Researcher: The target is NADH:ubiquinone oxidoreductase intermediate-associated protein 30 domain-containing protein.

Target sequence: MKIHNIASVVAVSLLLPSGFVSANQSWYIVNDSVMGGLSTSQVYEKDDALVFSGTVSLENNGGFASVRTAINTNEQAANQISLRVKGDGQTYQLRLRTTQYLDGPAYTTSFKTTKDEWHLVNFTPSDFSLTFRGRILEQNPNFYFKDIRQLGIMIAKKQQGDFKLEINQIAFNNS

Starting minibinder sequence: MREALKEIEKKYPNIVEESKDAPDALEKAVKYLKENGLYEKLSDQELAEIFKSLIKLMEERNSR

Structure prediction before any mutation:
């Protein structure tokens, strides 16, 4: 029996299973093709990290690629979310939802990456705005991480071209 | 479009009464709009205004 090493993507038991021991079972792609866009992407596991990569196209009113997963916090309180990421110098969005709707509002924040360098990014609820299709519905909304049911990563903001983001830790915790 | 906005506005009192919190209200609104064929007819701006209105109404309910 082969033992898959996924520890680098799962930081706490209430979080995130790249814990399917096979690539892509816990993460699914949602690209701008749902509105006629031409962006492409994939998600897979390599070297104990989740890899999200692809190509963003601005054609046909497109301009984004994203990957999402369902999560269960077991109603456990947390005051921050931490991600350990290695990117390509582009800016990505962390998107959180308290429901499983695919096309409704999401709590959104952004983080920049440094090309080929791992670093830790941390957020509190106050770092998020509630957004819908690029529009701010509420700045600094009052919400709790314990209520989150979906987590997503998106690249957009007219960043056309190839992208690659690696993530080896996602954790809700208290600091 | 004005008709779609008037239809969902009639539902605001029920949505507000039945919802636990603002995210719940927004989920109910999206469900209603999709079930009635309105979600794809309304612009992003109109949908955002519906969501903002429900957020405000939920805040007012909870602050009393």
């Amino acid at each position: 029996m082969k033992i898959h090493n996924i520890a680098s993507v799962v930081a706490v038991s209430l979080l995130l299973p790249s814990g399917f021991v096979s690539a892509n079972q816990s993460w699914y792609i949602v690209n701008d093709s749902v509105m006629g866009g031409l962006s492409t992407s994939q998600v897979y596991e390599k070297d104990d990290a989740l890899v999200f990569s692809g190509t963003v196209s601005l054609e046909n009113n497109g301009g984004f690629a994203s990957v999402r997963t369902a999560i269960n916090t077991n109603e456990q309180a947390a005051n921050q979310i931490s991600l350990r990421v290695k990117g390509d110098g582009q800016t990505y969005q962390l998107r959180l939802r308290t429901t499983q709707y695919l096309d409704g509002p999401a709590y959104t924040t952004s983080f920049k990456t440094t090309k080929d360098e791992w670093h830790l990014v941390n957020f509190t609820p106050s770092d998020f705005s509630l957004t819908f299709r690029g529009r701010i519905l509420e700045q600094n909304p009052n919400f709790y991480f314990k209520d989150i049911r979906q987590l997503g990563i998106m690249i957009a903001k007219k960043q056309q071209g190839d992208f690659k983001l690696e993530i080896n830790q996602i954790a809700f915790n208290n600091s | 479009m004005r008709e779609a906005l008037k239809e969902i506005e009639k539902k605001y009192p029920n949505i507000v009464e039945e919802s636990k919190d603002a995210p719940d209200a927004l989920e109910k609104a999206v469900k209603y709009l999709k079930e009635n064929g309105l979600y794809e007819k309304l612009s992003d701006q109109e949908l955002a205004e519906i969501f903002k209105s429900l957020i405000k109404l939920m805040e007012e309910r909870n602050s009393r």

Modeller: All structures and binding outcomes here are predicted, not measured.

Researcher: The first step is D44K. The binder's D44, in helix 3, lies against the target's R133 and forms a salt bridge with it. What is the expected binding outcome?

Modeller: Probably greatly diminished binding, and the model finds no reliable placement for the binder. Lysine puts a positive charge beside an arginine, which likely turns attraction into repulsion. The starting design stays.

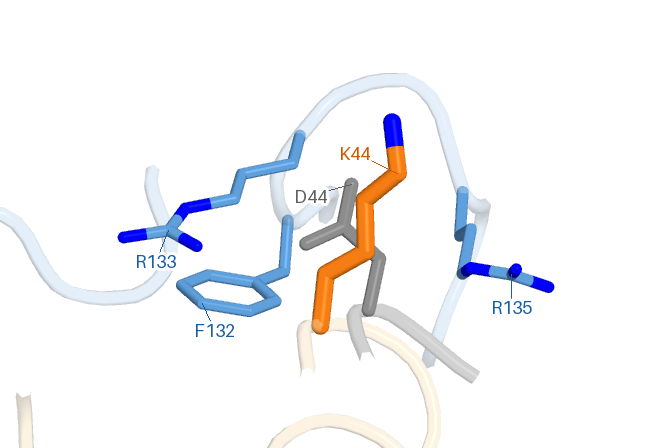
D44K near the target's F132, R133 and R135, with the old side chain gray, the new one orange and target residues blue. These views use one predicted model apiece and draw its polar contacts as dashes; the discussion ignores those that don't recur across predictions.

Researcher: In helix 2, the binder's E27 rests on the target's T99 and Y101. Is binding impaired by E27D?

Modeller: Not at all; it's predicted to be enhanced. D27 keeps T99 and hydrogen-bonds to the target's T98. The binder's K20 also gains a salt bridge to the target's D147, though like charges now sit close: K20 by the target's K146, and the binder's D21 by D147. The shorter acid may let this end settle better. E27D carries forward into the best design so far.

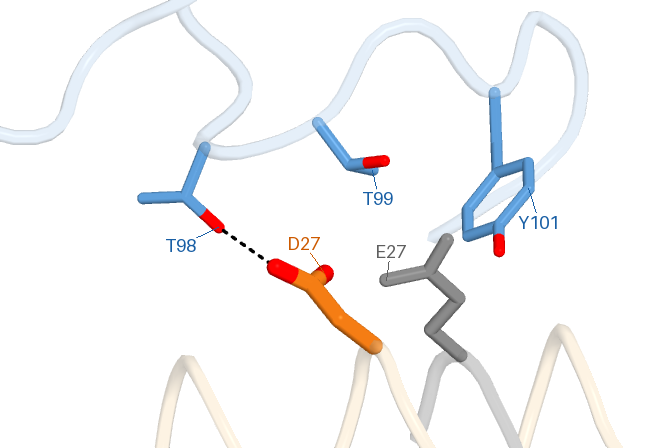
E27D beside the target's T98, T99 and Y101.

Researcher: The binder's P23, also in helix 2, sits against the target's T98 and F143. Does binding get worse or better with P23N?

Modeller: Worse, most likely. Asparagine keeps T98 and hydrogen-bonds to the target's Y107, but the F143 contact and the K20 salt bridge disappear. Proline's compact, nonpolar ring may suit that aromatic neighbor better.

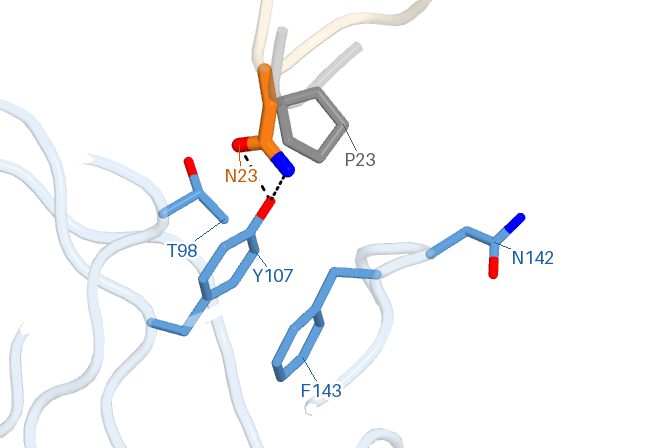
P23N among the target's T98, Y107, N142 and F143.

Researcher: The binder's V30 grazes the target's P105, and its I55, in helix 3, grazes L130 and E138. What should we expect from V30M/I55K?

Modeller: Probably much weaker binding, with no dependable docking arrangement. Methionine could crowd the interface, or lysine's charge could be unwelcome near L130, but the pair doesn't separate these possibilities.

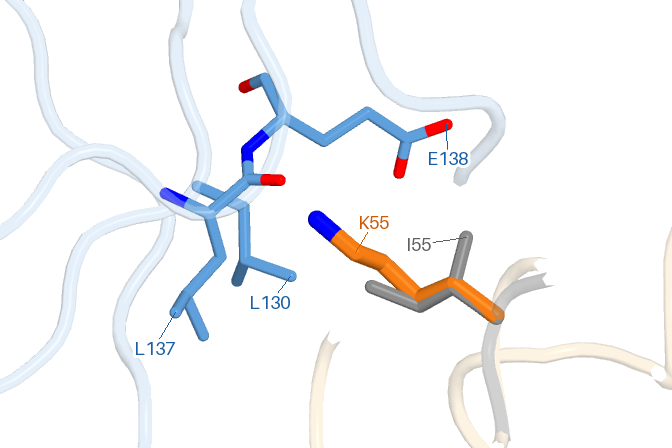
I55K laid onto the earlier design's pose, near the target's L130, L137 and E138.

Researcher: Does P23S/E40L impair binding? The binder's P23 touches T98 and F143, while its loop residue E40 has no lasting target contact.

Modeller: Yes, severely, in the prediction. S23 hydrogen-bonds to T98 and Y107 but leaves F143. L40 makes no stable contact, and the binder's L26 gains the target's P105. Again, new hydrogen bonds may be poor compensation for proline, though E40L could contribute to the loss.

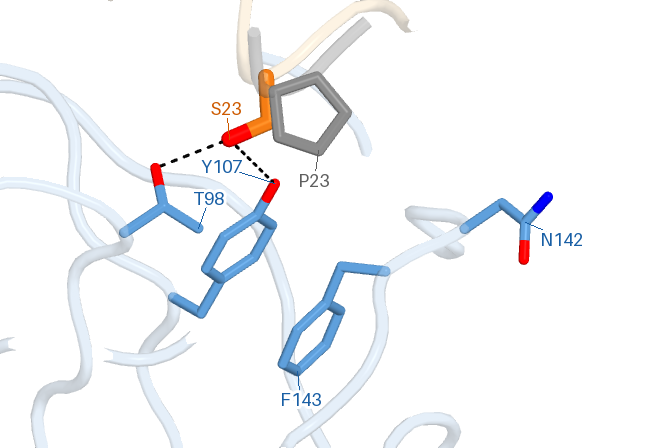
P23S with the target's T98, Y107, N142 and F143.

Researcher: The binder's K31, in helix 2, only brushes the target's Y101. Is binding worse or better with K31R?

Modeller: Most likely neither. Arginine keeps the charge and makes no persistent contact, so this position probably contributes little. The swap isn't kept.

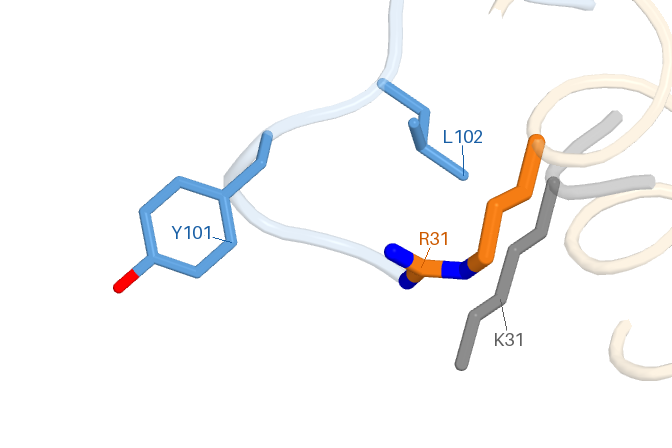
K31R near the target's Y101 and L102.

Researcher: The binder's D27 bonds to T98 and touches T99. Its F51, in helix 3, lies against the target's P105, F132 and L137. What is the expected outcome of D27L/F51Y?

Modeller: Probably a large loss of binding. The binder docks differently, with L27 now on L137 and Y51 retaining only P105. Removing a hydrogen bond while adding a hydroxyl to a nonpolar contact may undermine the original arrangement.

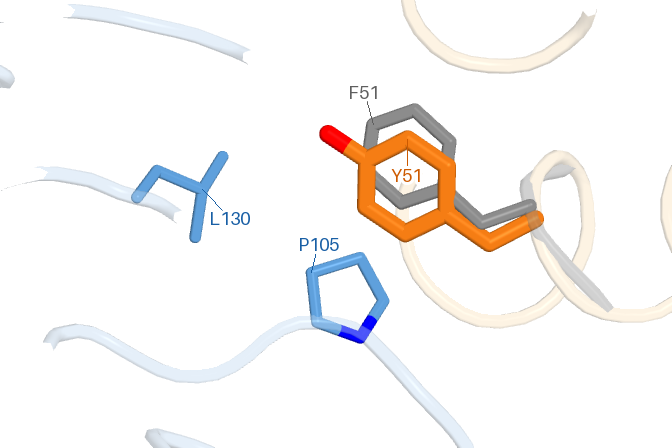
F51Y near the target's P105 and L130, with the old binder laid onto the new pose.

Researcher: In helix 3, the binder's Q45 skims the target's R135, and I55 skims L130 and E138. Is binding impaired by Q45M/I55F?

Modeller: Yes, it's predicted to be badly impaired. Yet M45 settles on R135, F55 on L130, E138 and P141, and the binder's L26 on P105. These contacts don't explain the loss; more touching surface need not mean a better fit.

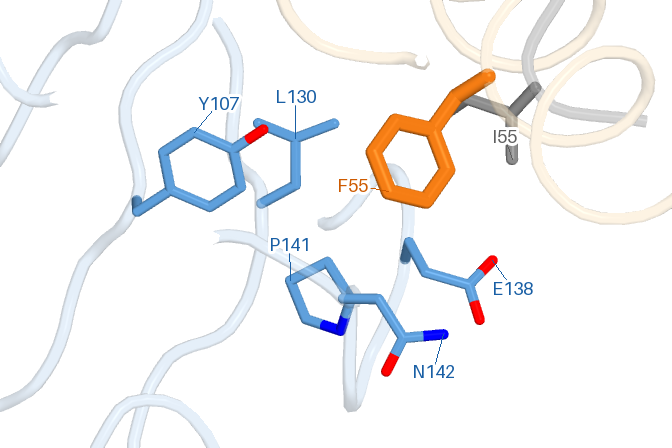
I55F among the target's Y107, L130, E138, P141 and N142.

Researcher: The binder's loop residue S19 has no regular target contact, and A48, in helix 3, lightly meets the target's F132, R135 and L137. Which way does binding go with S19A/A48K?

Modeller: Much worse, most likely. A19 stays out of contact, while K48 lies on L137. A long, positive side chain may fit poorly between nonpolar residues and an arginine, although S19A could also matter by altering the loop.

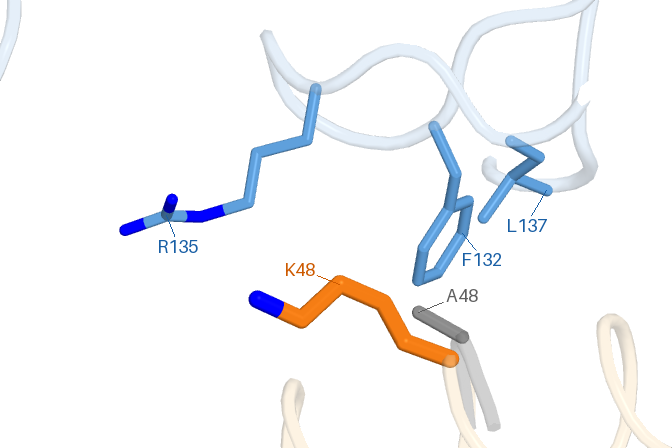
A48K beside the target's F132, R135 and L137.

Researcher: The binder's E59, in helix 3, sits near the target's E138, another negative charge. What outcome is expected for E59A?

Modeller: Probably diminished binding. Alanine removes the like-charge pairing and makes no lasting contact. That ought to relieve repulsion, so the contacts leave this result unexplained.

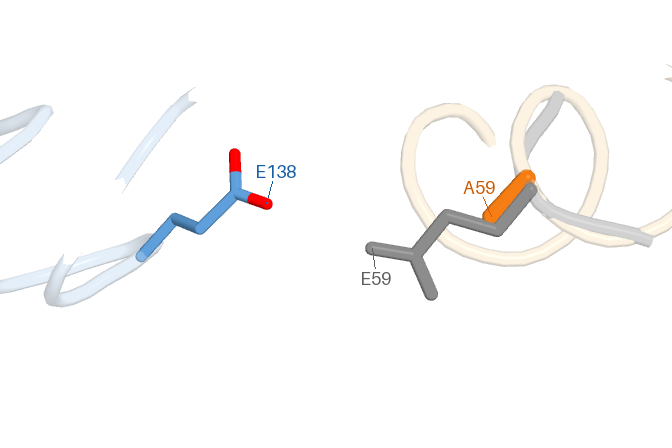
E59A opposite the target's E138.

Researcher: Does D27M, replacing the binder's aspartate at T98 and T99, impair binding?

Modeller: Yes, the prediction is weaker binding. Methionine touches T99 but loses the T98 hydrogen bond. The binder's L26 gains P105, while its K20 and D21 lose their charged neighbors, including the D147 salt bridge. A short polar group seems to hold this region better.

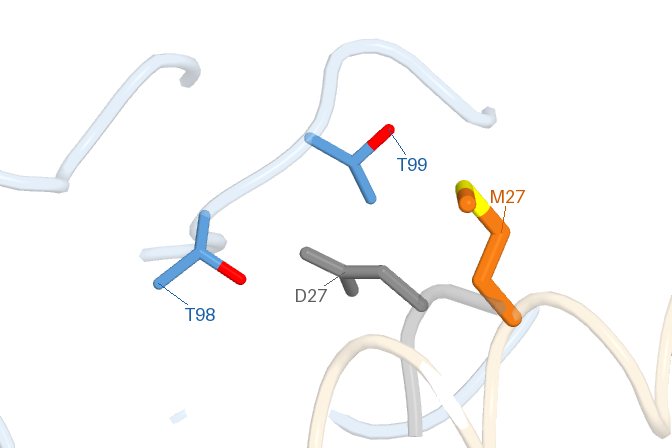
D27M next to the target's T98 and T99.

Researcher: The binder's L26, in helix 2, just reaches the target's L130, and L47, in helix 3, rests on F132. Is L26F/L47F worse or better for binding?

Modeller: Far worse, most likely. F26 meets P105 and F47 keeps F132, but the binder shifts. Its D27 gains Y101 and loses the T98 hydrogen bond, and its K20 and D21 leave their like-charged neighbors. The added bulk may push the helices out of position.

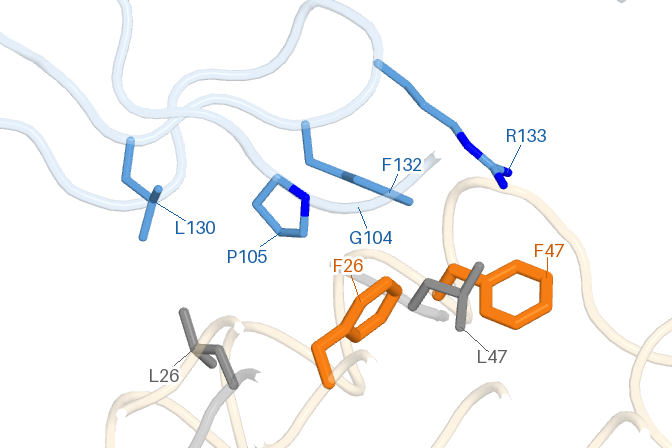
L26F/L47F with the target's G104, P105, L130, F132 and R133.

Researcher: What is the expected outcome of F51I/I55K? The binder's F51 covers P105, F132 and L137, while I55 makes slight contact with L130 and E138.

Modeller: Probably sharply reduced binding, with no trustworthy placement. Isoleucine may be too small to span that nonpolar patch. However, both variants carrying I55K lose a clear pose, so the lysine is also suspect.

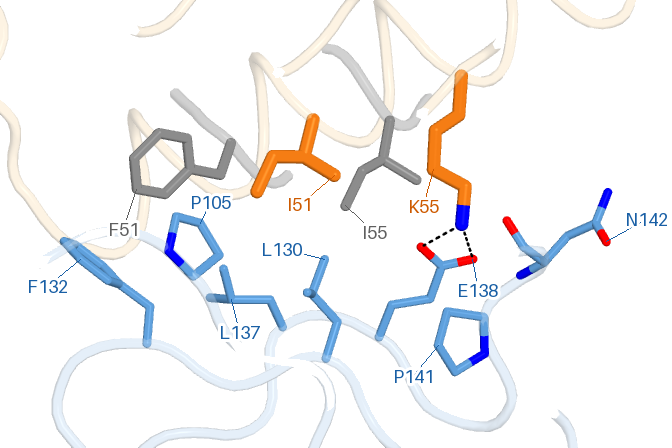
F51I/I55K near the target's P105, L130, F132, L137 and E138.

Researcher: Is binding impaired when D27Q replaces the binder's hydrogen-bonding partner for T98?

Modeller: Yes, it's predicted to be impaired. Glutamine touches T99 but doesn't bond to T98. Glutamate, of similar length, also fares worse than aspartate, suggesting that neither polarity nor charge is enough without the right reach.

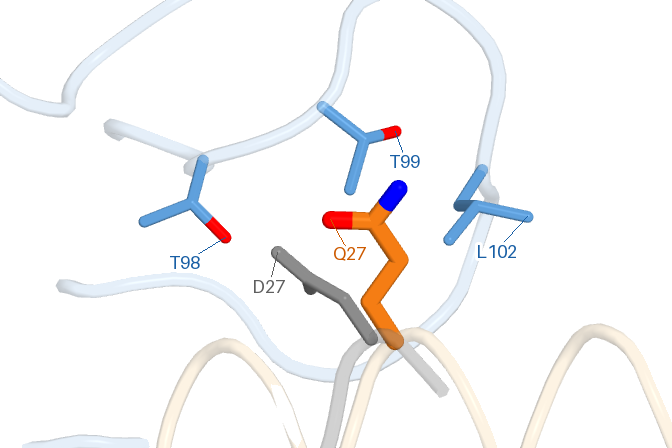
D27Q beside the target's T98, T99 and L102.

Researcher: Does binding get worse or better with P23R, at the binder's contact with T98 and F143?

Modeller: Considerably worse, most likely. Arginine keeps T98 and reaches the target's D147, but leaves F143. The binder's K20 loses its bridge to D147, and D27 its bond to T98. The long side chain may disrupt its neighbors' interactions.

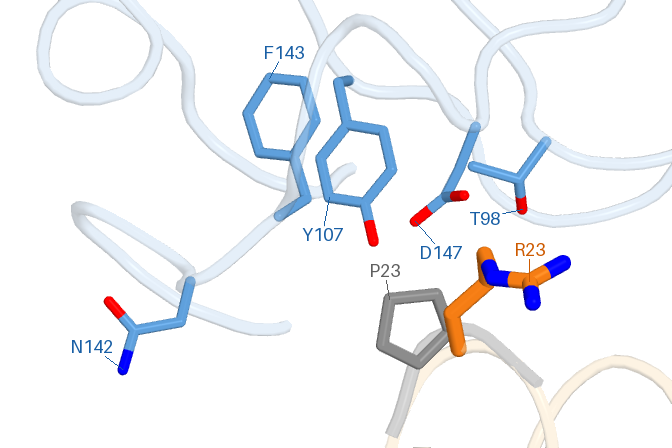
P23R among the target's T98, Y107, F143 and D147.

Researcher: What should we expect from F51Y alone, where the binder's phenylalanine meets P105, F132 and L137?

Modeller: Probably diminished binding. Tyrosine keeps P105 and gains L130, but gives up F132 and L137. Its hydroxyl likely suits that nonpolar patch poorly. The predicted loss is smaller than with D27L/F51Y, suggesting that D27L adds harm there.

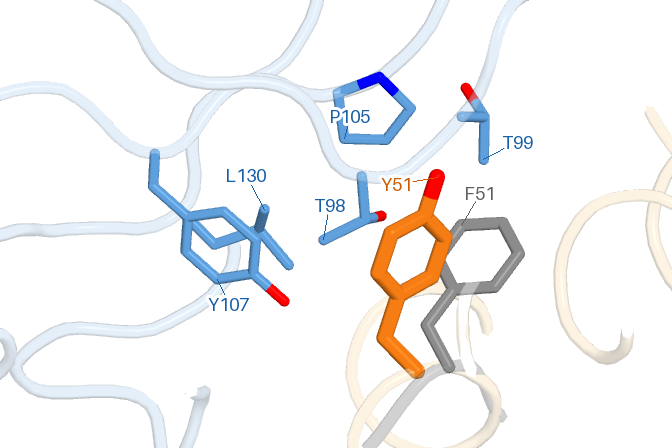
F51Y near the target's P105, Y107 and L130, with the old binder laid onto the new pose.

Researcher: Is binding impaired by P23L/D44K? The binder's P23 touches T98 and F143, and D44 pairs with R133.

Modeller: Yes, heavily, according to the model. L23 moves to the target's R97, Y107 and L130, while K44 touches R133 without a salt bridge. The binder's L26 and I55 gain nonpolar contacts, but the K20 bridge and the D27 hydrogen bond vanish. D44K is very damaging alone, so leucine's share is uncertain.

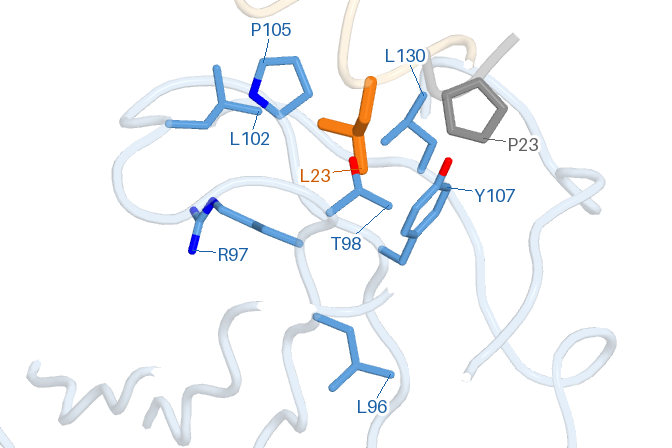
P23L with the target's R97, T98, Y107 and L130.

Researcher: The binder's loop residue K20 bridges to D147 and sits near K146. Y39, in another loop, hydrogen-bonds to the backbone of the target's D103 and lies against D103 and F132. Is binding worse or better with K20R/Y39F?

Modeller: Better, most likely. R20 keeps the same charged neighbors. F39 loses the hydrogen bond but keeps both packing partners and adds the target's G104. The binder's D27 also nestles against T98, and its K34 against Y101. Arginine may make a better bridge, or phenylalanine may fit more snugly; neither is tested alone. Both swaps carry forward.

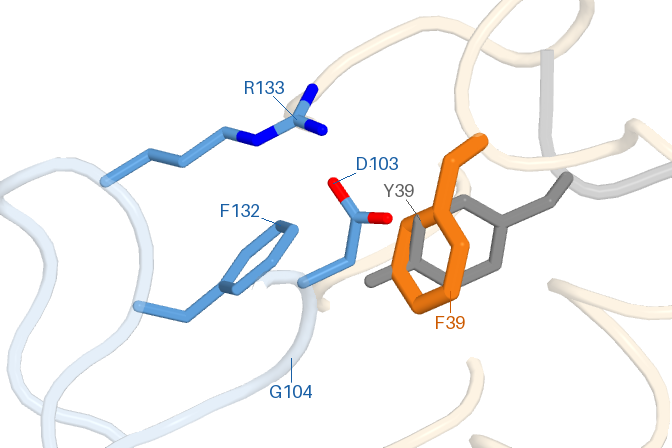
Y39F beside the target's D103, G104, F132 and R133.

Researcher: Which design is best overall?

Modeller: The one with K20R/E27D/Y39F. It is predicted to bind far better than the start, with a confidently modelled interface.

Final sequence: MREALKEIEKKYPNIVEESRDAPDALDKAVKYLKENGLFEKLSDQELAEIFKSLIKLMEERNSR

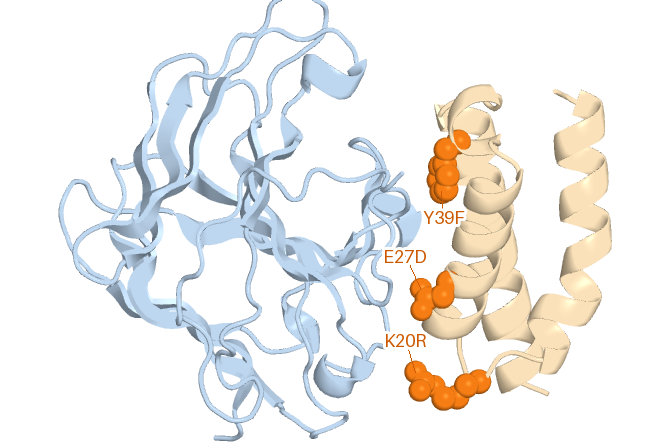
The whole final complex, with the target pale blue, the binder pale orange and side chains that differ from the start as orange spheres.

Researcher: What does this target want from a binder?

Modeller: The predictions favor nonpolar side chains over the target's P105, F132 and L137, with the binder's F51 central and L47 and F39 alongside on F132. Around that patch, they favor complementary charges: the binder's D44 for R133, K34 for D103, and a positive residue at 20 for D147. In helix 2, they favor proline at 23 against F143 and a short acid at 27 bonding to T98, while V30, K31 and K34 rest on Y101.

They disfavor a positive charge at 44, longer side chains at 27, tyrosine at 51 and every tested replacement of P23. Extra bulk at 26, 47 or 55 and lysine at 48 or 55 also look risky, though that evidence comes only from paired swaps. Finally, they favor keeping E59 despite its like-charged neighbor, so an apparent repulsion is not reason enough to remove a residue.